Engineer: The target is the addiction module toxin RelE from the Microgenomates group, possibly just one domain of it: MEKFKVFVKKSAVKSLRKFPKQIQNKVQQAILKHLTTRPHIADGKHIKKLTDGYRLRVGDYRIFYYIETKKVIVTAIERRTSTTY

The starting binder is this nanobody: EVQLVESGGGVVQPGRSLRLSCAASGFTFSNYNMHWVRQAPGKGLEWIGNILSDGNTNYNPSLKSLVTISRDDSTNTLYLQMNSLRAEDTAIYYCARGLRYIPDIIYEDDDPEYWGKGTLVTVSS

A model of the two together, with the target as the first chain:
């Protein structure tokens, strides 16, 4: 099993801190489960390949990242829809 | 409820050493990264450093040679060892809880969420 270090950029950390605690835990566990082991494997459900990186889905939330050699760089964490609170 | 209680502050002469303690309760201490922060009179907050659940430490470069952070997960206690104290080290010292530790996840900026009330250290002749 290939192992990756995950670096969460400042803006993504700020976003994470603003989410409800239950969501923070879910996001952190999803990063551990998917991004430290298989960040490059797009399965159509959790991970989707984008033009300039990847997106991990966690419920209503999306984690955006790109991959450098053995490193995952998380650049943003966003709630899927802006039409709800 | 999350509680962080600092102790060990007081008046100390320049050049001496001091060890501060922080007793943690209300959460699984071993799961969290922990921080020390200080605030000198009339100044802003100054980050001293942190210690992750795995024992790895990171320090403010300007303080690195003067401080050592340690933790004892069996007693839920965070420590700050300070050496060669100077008058400029006079401050309120705060213990603070960071993000939940998860192996192989590194946060660029882990602003602590829960803070103790602080303990005053006065370095004076």

Where do they meet?

Analyst: The binder's CDR3 loop pairs backbone to backbone with a target strand at Val6 and Val8. It also covers a helical surface that includes target Val13, Gln28, Ile31 and Leu32. The site is rich in positive charge, from target Arg17 and several lysines. Numbering is sequential along each chain, with no antibody scheme. All structures and binding effects here are inferred by computation, and none is measured.

Engineer: Each trial is compared with the incumbent, the best design so far. What does binder Arg100 to Leu do?

Analyst: It is predicted to bind worse. This CDR3 arginine grazes target Asn25, Gln28 and Gln29, a polar patch that may suit leucine poorly. The mutant has no reliable modelled placement, so that reason is tentative.

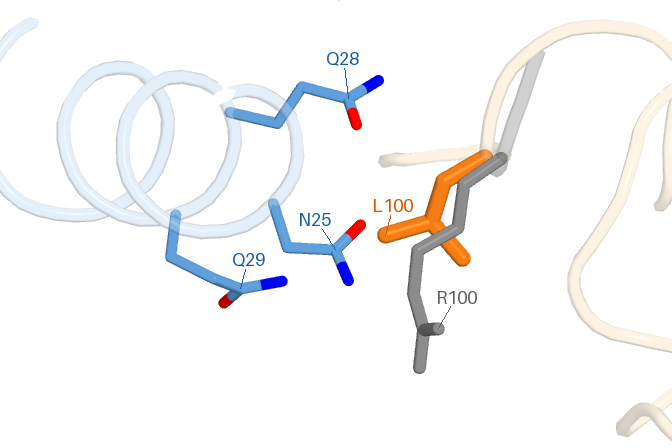
Binder Arg100 to Leu, with the old side chain gray, the new one orange, and target Asn25, Gln28 and Gln29 blue. Only one of the repeated predictions is pictured each time, with dashes for its possible hydrogen bonds; some don't hold up in repeat predictions, and the text doesn't count them.

Engineer: And Gly98 to Arg, in the same loop?

Analyst: That ranks lower. The glycine only brushes target Arg17. Added bulk or positive charge could be unwelcome there, but the mutant complex is too uncertain to tell.

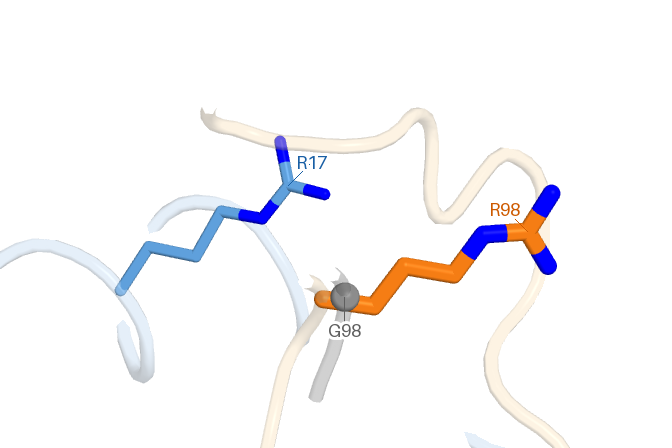
Binder Gly98 to Arg, beside target Arg17.

Engineer: What about Glu108 to Tyr?

Analyst: It underperforms badly in silico. The glutamate pairs its backbone with target Val8, rests against Lys9 and Lys10, and hydrogen-bonds to the Lys10 backbone. A bulky ring may not fit this arrangement, though no dependable pose emerges to show it.

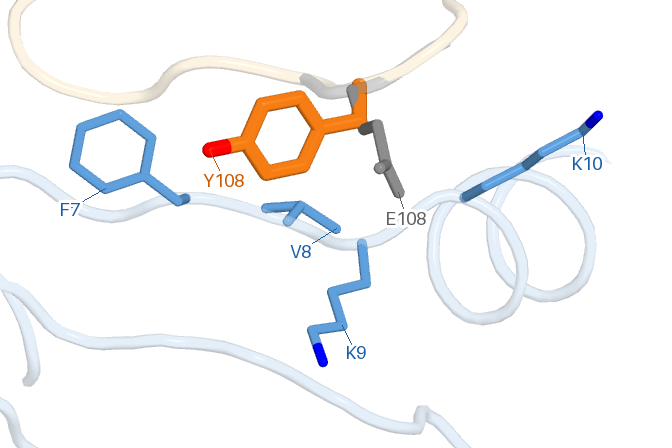
Binder Glu108 to Tyr, with target Phe7, Val8, Lys9 and Lys10.

Engineer: How does Gly98 to Trp fare?

Analyst: It is expected to hurt, and its position on the target is unresolved. Both a charged and a neutral large residue lose to glycine, which suggests limited room near target Arg17 or a need for glycine's backbone freedom.

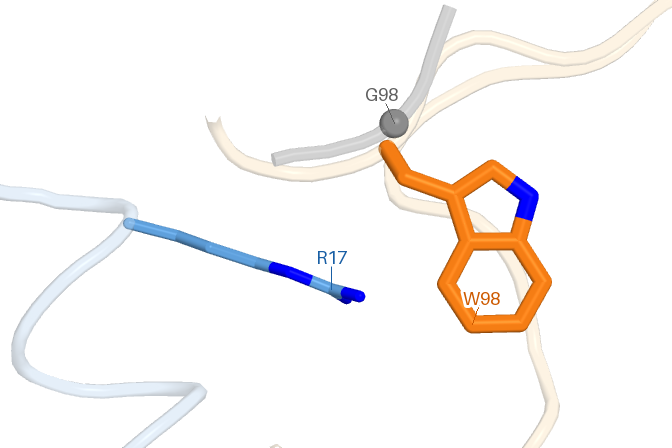
Binder Gly98 to Trp, beside target Arg17.

Engineer: What happens with Ile106 to Tyr?

Analyst: It is predicted to bind better and becomes the incumbent. Tyrosine keeps the backbone hydrogen bonds to target Val6 and Val8 and the contact with Phe7. It also lies against target Lys5, while binder Asp104 stops packing there. The broader side chain plausibly covers more of the strand.

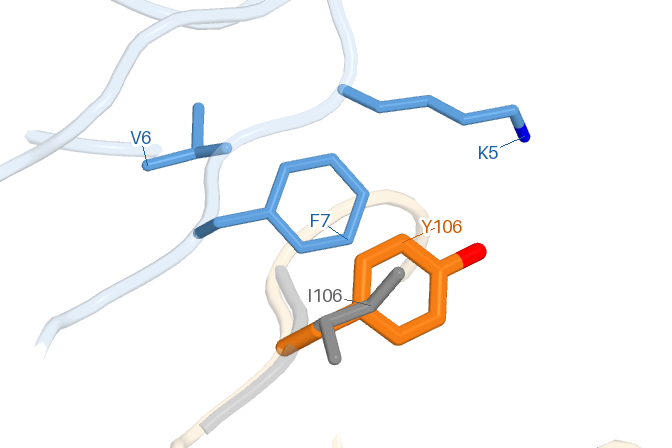
Binder Ile106 to Tyr, with target Lys5, Val6 and Phe7.

Engineer: And next door, Ile105 to Val?

Analyst: This outperforms the incumbent in silico and is carried forward. Isoleucine contacts target Ile31 and Leu32, whereas valine contacts target Val6 and Ile31. One carbon smaller, it may settle closer to the strand while remaining hydrophobic.

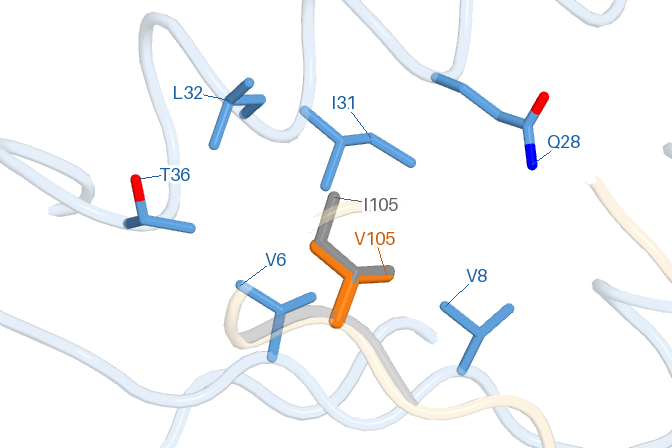
Binder Ile105 to Val, with target residues including Val6, Ile31 and Leu32.

Engineer: What does Asp111 to Tyr do?

Analyst: It ranks lower, so aspartate stays. Both residues hydrogen-bond to target Arg17 through their backbone, and tyrosine adds packing against that arginine. Losing a negative charge near a basic surface might outweigh the addition, but the contacts alone don't explain the drop.

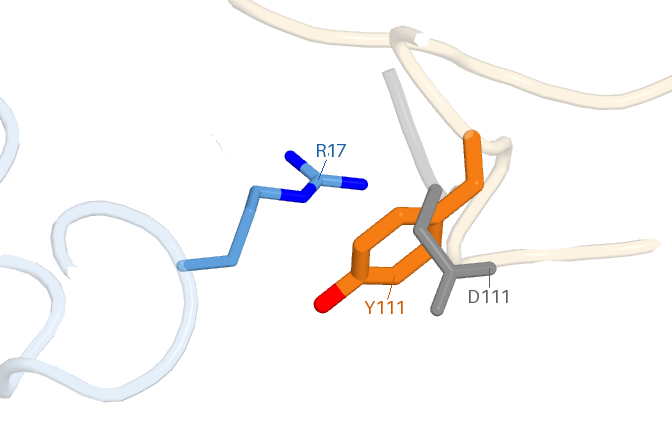
Binder Asp111 to Tyr, beside target Arg17.

Engineer: How about Glu113 to Phe?

Analyst: That is predicted to be very damaging. A salt bridge with target Lys21 gives way to a glancing contact with target Arg17. The charge pair probably matters, and the ring offers little in exchange.

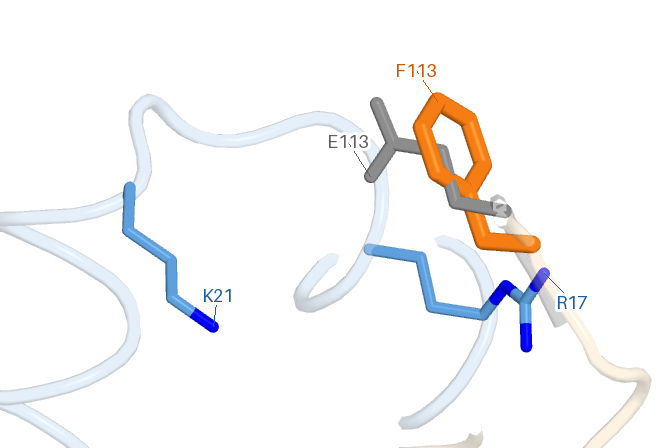
Binder Glu113 to Phe, with target Arg17 and Lys21.

Engineer: And Glu108 to Gln?

Analyst: It is predicted to be tolerated, ranking about level, and the incumbent stands. Glutamine loses the incumbent's salt bridge to target Lys9 and its packing against Lys10, but keeps the hydrogen bonds to the target backbone at Val8 and Lys10. Given the tyrosine result, shape and hydrogen bonding seem more important here than charge.

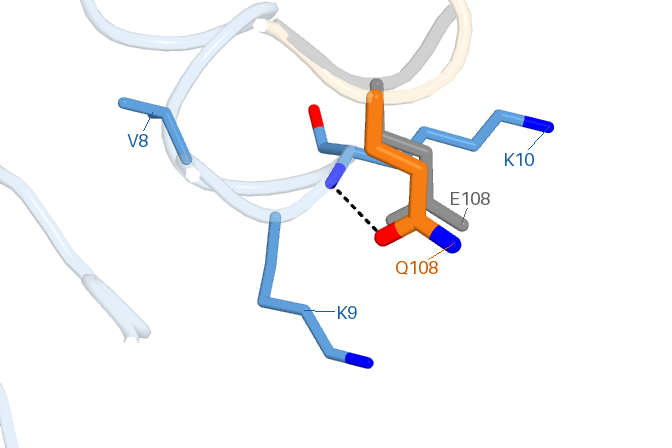
Binder Glu108 to Gln, with target Val8, Lys9 and Lys10.

Engineer: What about Arg97 to Ile together with Tyr107 to Phe?

Analyst: The pair is predicted to bind worse. Either residue at binder position 97 only skims target Arg17. Phenylalanine retains contact with target Val8 and Val13, but without the hydroxyl it merely leans on Gln28, where tyrosine makes a hydrogen bond. That loss could contribute, although the trial cannot separate the mutations.

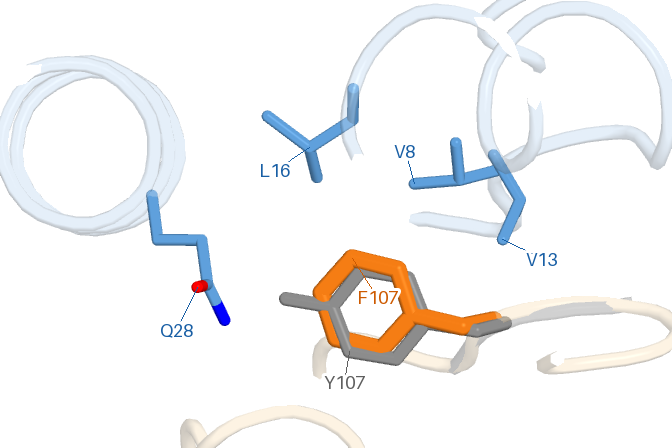
Binder Tyr107 to Phe, with target Val8, Val13, Leu16 and Gln28.

Engineer: How does Asp109 to Lys fare?

Analyst: It ranks higher and joins the incumbent. Aspartate forms a salt bridge with target Lys10, while lysine keeps only the packing against it. These contacts don't explain the gain, since simple charge matching would favor aspartate.

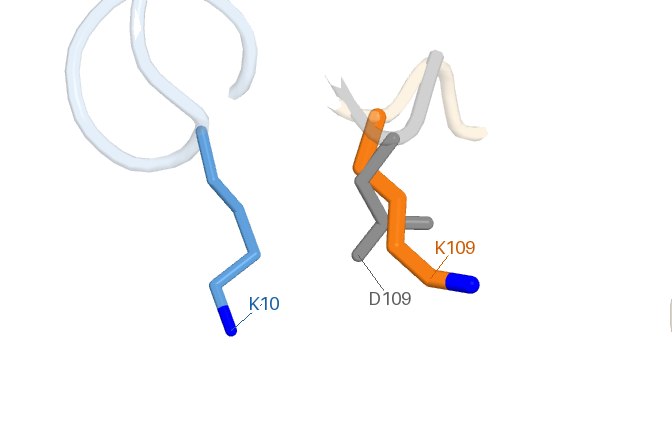
Binder Asp109 to Lys, beside target Lys10.

Engineer: What happens with Tyr107 to Leu?

Analyst: It is expected to hurt greatly. Leucine still reaches target Val8 and Val13, but the hydrogen bond to Gln28 disappears, and binder Leu99 loses contact with target Leu16. The position appears to need a ring's reach, a polar tip, or both.

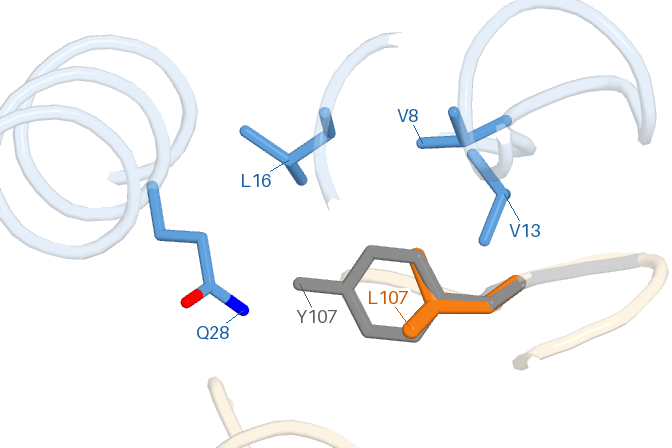
Binder Tyr107 to Leu, with target Val8, Val13, Leu16 and Gln28.

Engineer: And Lys109 to Met?

Analyst: Methionine underperforms in silico. It lies against target Lys10 as lysine does, while binder Leu99 again parts from target Leu16. A long side chain alone seems insufficient, and why lysine is preferred remains unclear.

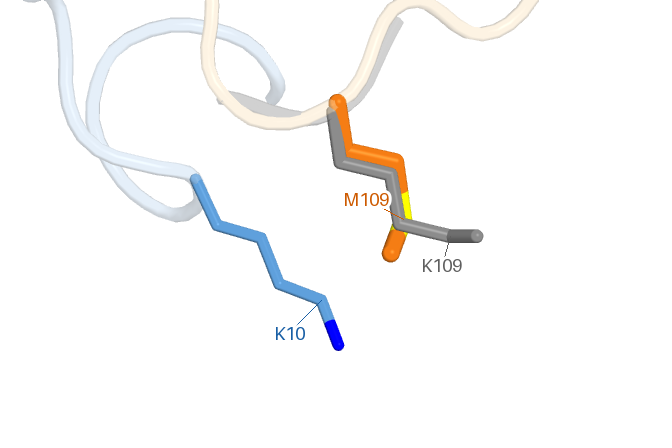
Binder Lys109 to Met, beside target Lys10.

Engineer: What does Tyr114 to Pro do, at the end of CDR3?

Analyst: It ranks about the same and is not kept. A faint contact with target Lys21 goes, and the backbone of binder Arg97 gains a hydrogen bond to target Arg17. The tyrosine seems to contribute little in this design, or the two changes offset each other.

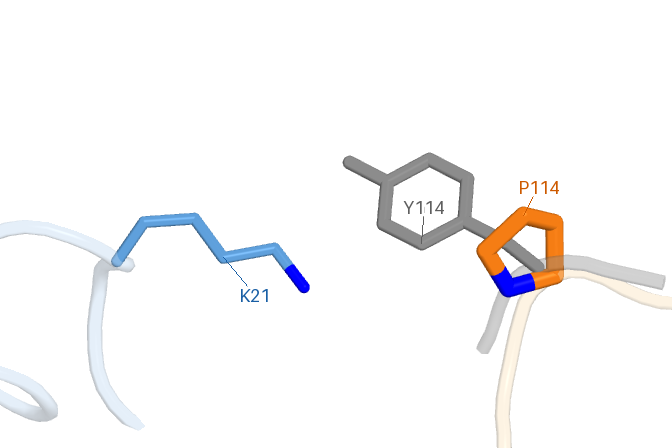
Binder Tyr114 to Pro, beside target Lys21.

Engineer: How about Arg97 to His?

Analyst: It is predicted to bind far worse. Arginine sits near the like charge of target Lys21, and histidine makes no lasting target contact, so the interface offers no explanation. Arginine might instead support the loop's shape.

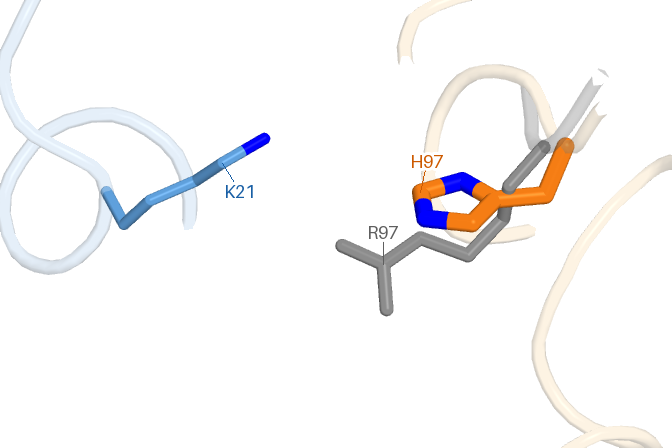
Binder Arg97 to His, beside target Lys21.

Engineer: What about Ser53 to Gly, in CDR2, together with Asp111 to Tyr?

Analyst: The combination is predicted to be advantageous, and both are carried forward. Neither residue at binder position 53 consistently touches the target. Tyr111 keeps the backbone bond to target Arg17 and spreads across Val13, Lys14 and Arg17, while binder Leu99 loses target Leu16. Tyrosine alone ranks lower in its earlier trial, so Gly53 or the since-added Lys109 may change how it sits. Neither mutation can take sole credit.

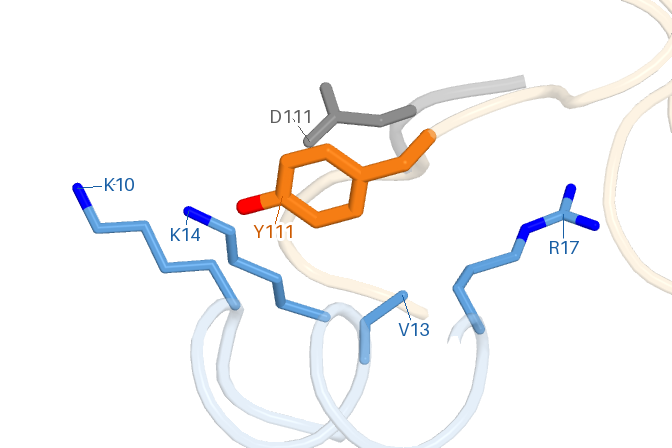
Binder Asp111 to Tyr, with target Lys10, Val13, Lys14 and Arg17.

Engineer: And Tyr106 to Arg with Asp110 to Glu?

Analyst: Together they rank far lower. Arginine keeps the strand pairing and the contact with target Phe7, but loses the hydrogen bond and packing with target Lys5, which may repel it. Glutamate lacks aspartate's salt bridge to target Arg17, and binder Tyr111 loses its helix packing. New contacts, from binder Glu113 to target Arg17 and binder Lys109 to target Lys10, apparently don't compensate. Either mutation could be responsible.

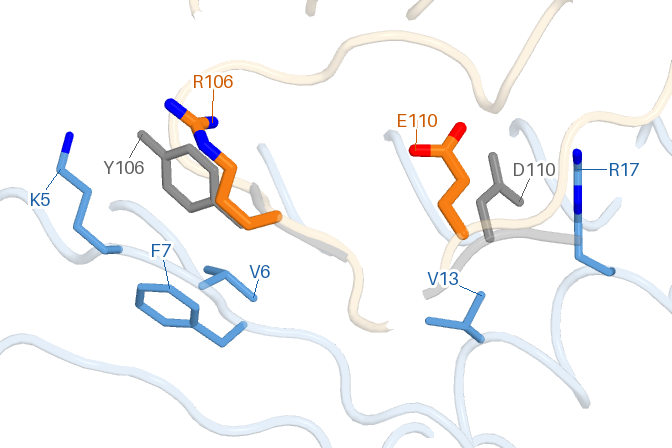
Binder Tyr106 to Arg and Asp110 to Glu, with target Lys5, Val6, Phe7, Val13 and Arg17.

Engineer: How does Leu99 to Thr fare?

Analyst: It underperforms by a wide margin in silico. Leucine presses against target Arg17, which the shorter, more polar threonine scarcely reaches. Binder Arg100 loses its backbone bond to target Gln28 and binder Tyr111 leaves target Lys14, although binder Lys109 gains packing with target Lys10. Leucine probably helps seat the surrounding loop.

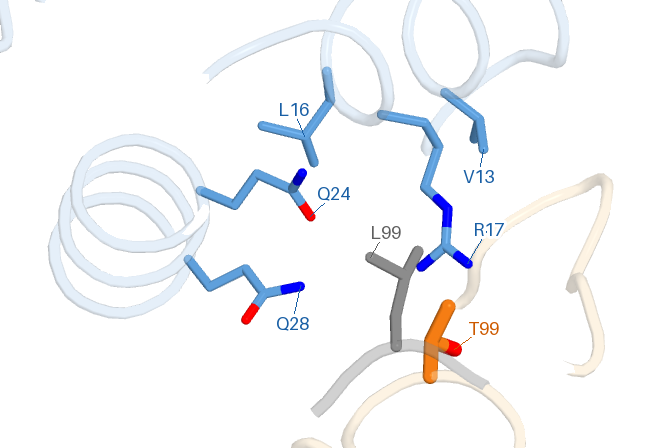
Binder Leu99 to Thr, with target Val13, Leu16, Arg17, Gln24 and Gln28.

Engineer: What happens with Val105 to Phe plus Lys109 to Phe?

Analyst: They are predicted to be highly damaging, and no trustworthy complex results. Valine nestles against target Val6 and Ile31, while lysine lightly touches target Lys10 and Val13. A ring could overcrowd the valine's place, but neither mutation is tested alone.

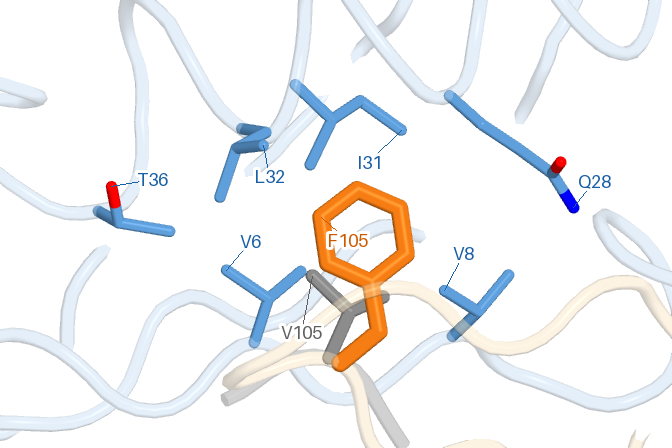
Binder Val105 to Phe, with target residues including Val6, Ile31 and Leu32.

Engineer: Which design is best overall?

Analyst: The one carrying Ser53 to Gly, Ile105 to Val, Ile106 to Tyr, Asp109 to Lys and Asp111 to Tyr. It is predicted to bind far better than the start, and its interface is modelled with confidence. Its sequence is: EVQLVESGGGVVQPGRSLRLSCAASGFTFSNYNMHWVRQAPGKGLEWIGNILGDGNTNYNPSLKSLVTISRDDSTNTLYLQMNSLRAEDTAIYYCARGLRYIPDVYYEKDYPEYWGKGTLVTVSS

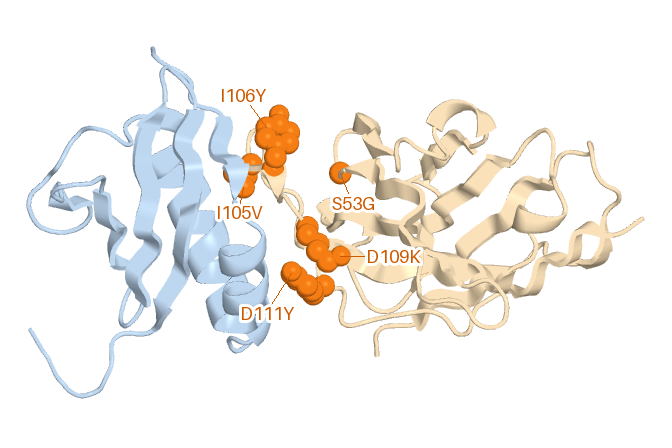
The final complex, with the target pale blue, the binder pale orange, and side chains that differ from the start as orange spheres.

Engineer: So what does this target want from a binder?

Analyst: The predictions favor a CDR3 that pairs with the target strand through the backbones of binder residues 104, 106 and 108. Along that stretch, Asp104 meets target Lys3 and Lys5, a compact valine suits 105, and tyrosine at 106 covers target Lys5 and Phe7. Tyrosine at 107 combines hydrophobic packing with a hydrogen bond to target Gln28, and 108 accepts glutamate or glutamine.

On the helical side, they favor leucine at binder position 99 against target Arg17 and glutamate at 113 facing target Lys21, with binder Asp110 also pairing with that arginine. Lysine is preferred at 109 for unclear reasons, and Tyr111 is supported only alongside Gly53 and Lys109.

They argue against bulk at binder position 98, the aromatic replacements tried at 108 and 113, and giving up Arg97, Leu99, Arg100 or Tyr107. Although the site is basic, the best design keeps several positive residues close to it, so charge is best judged one position at a time.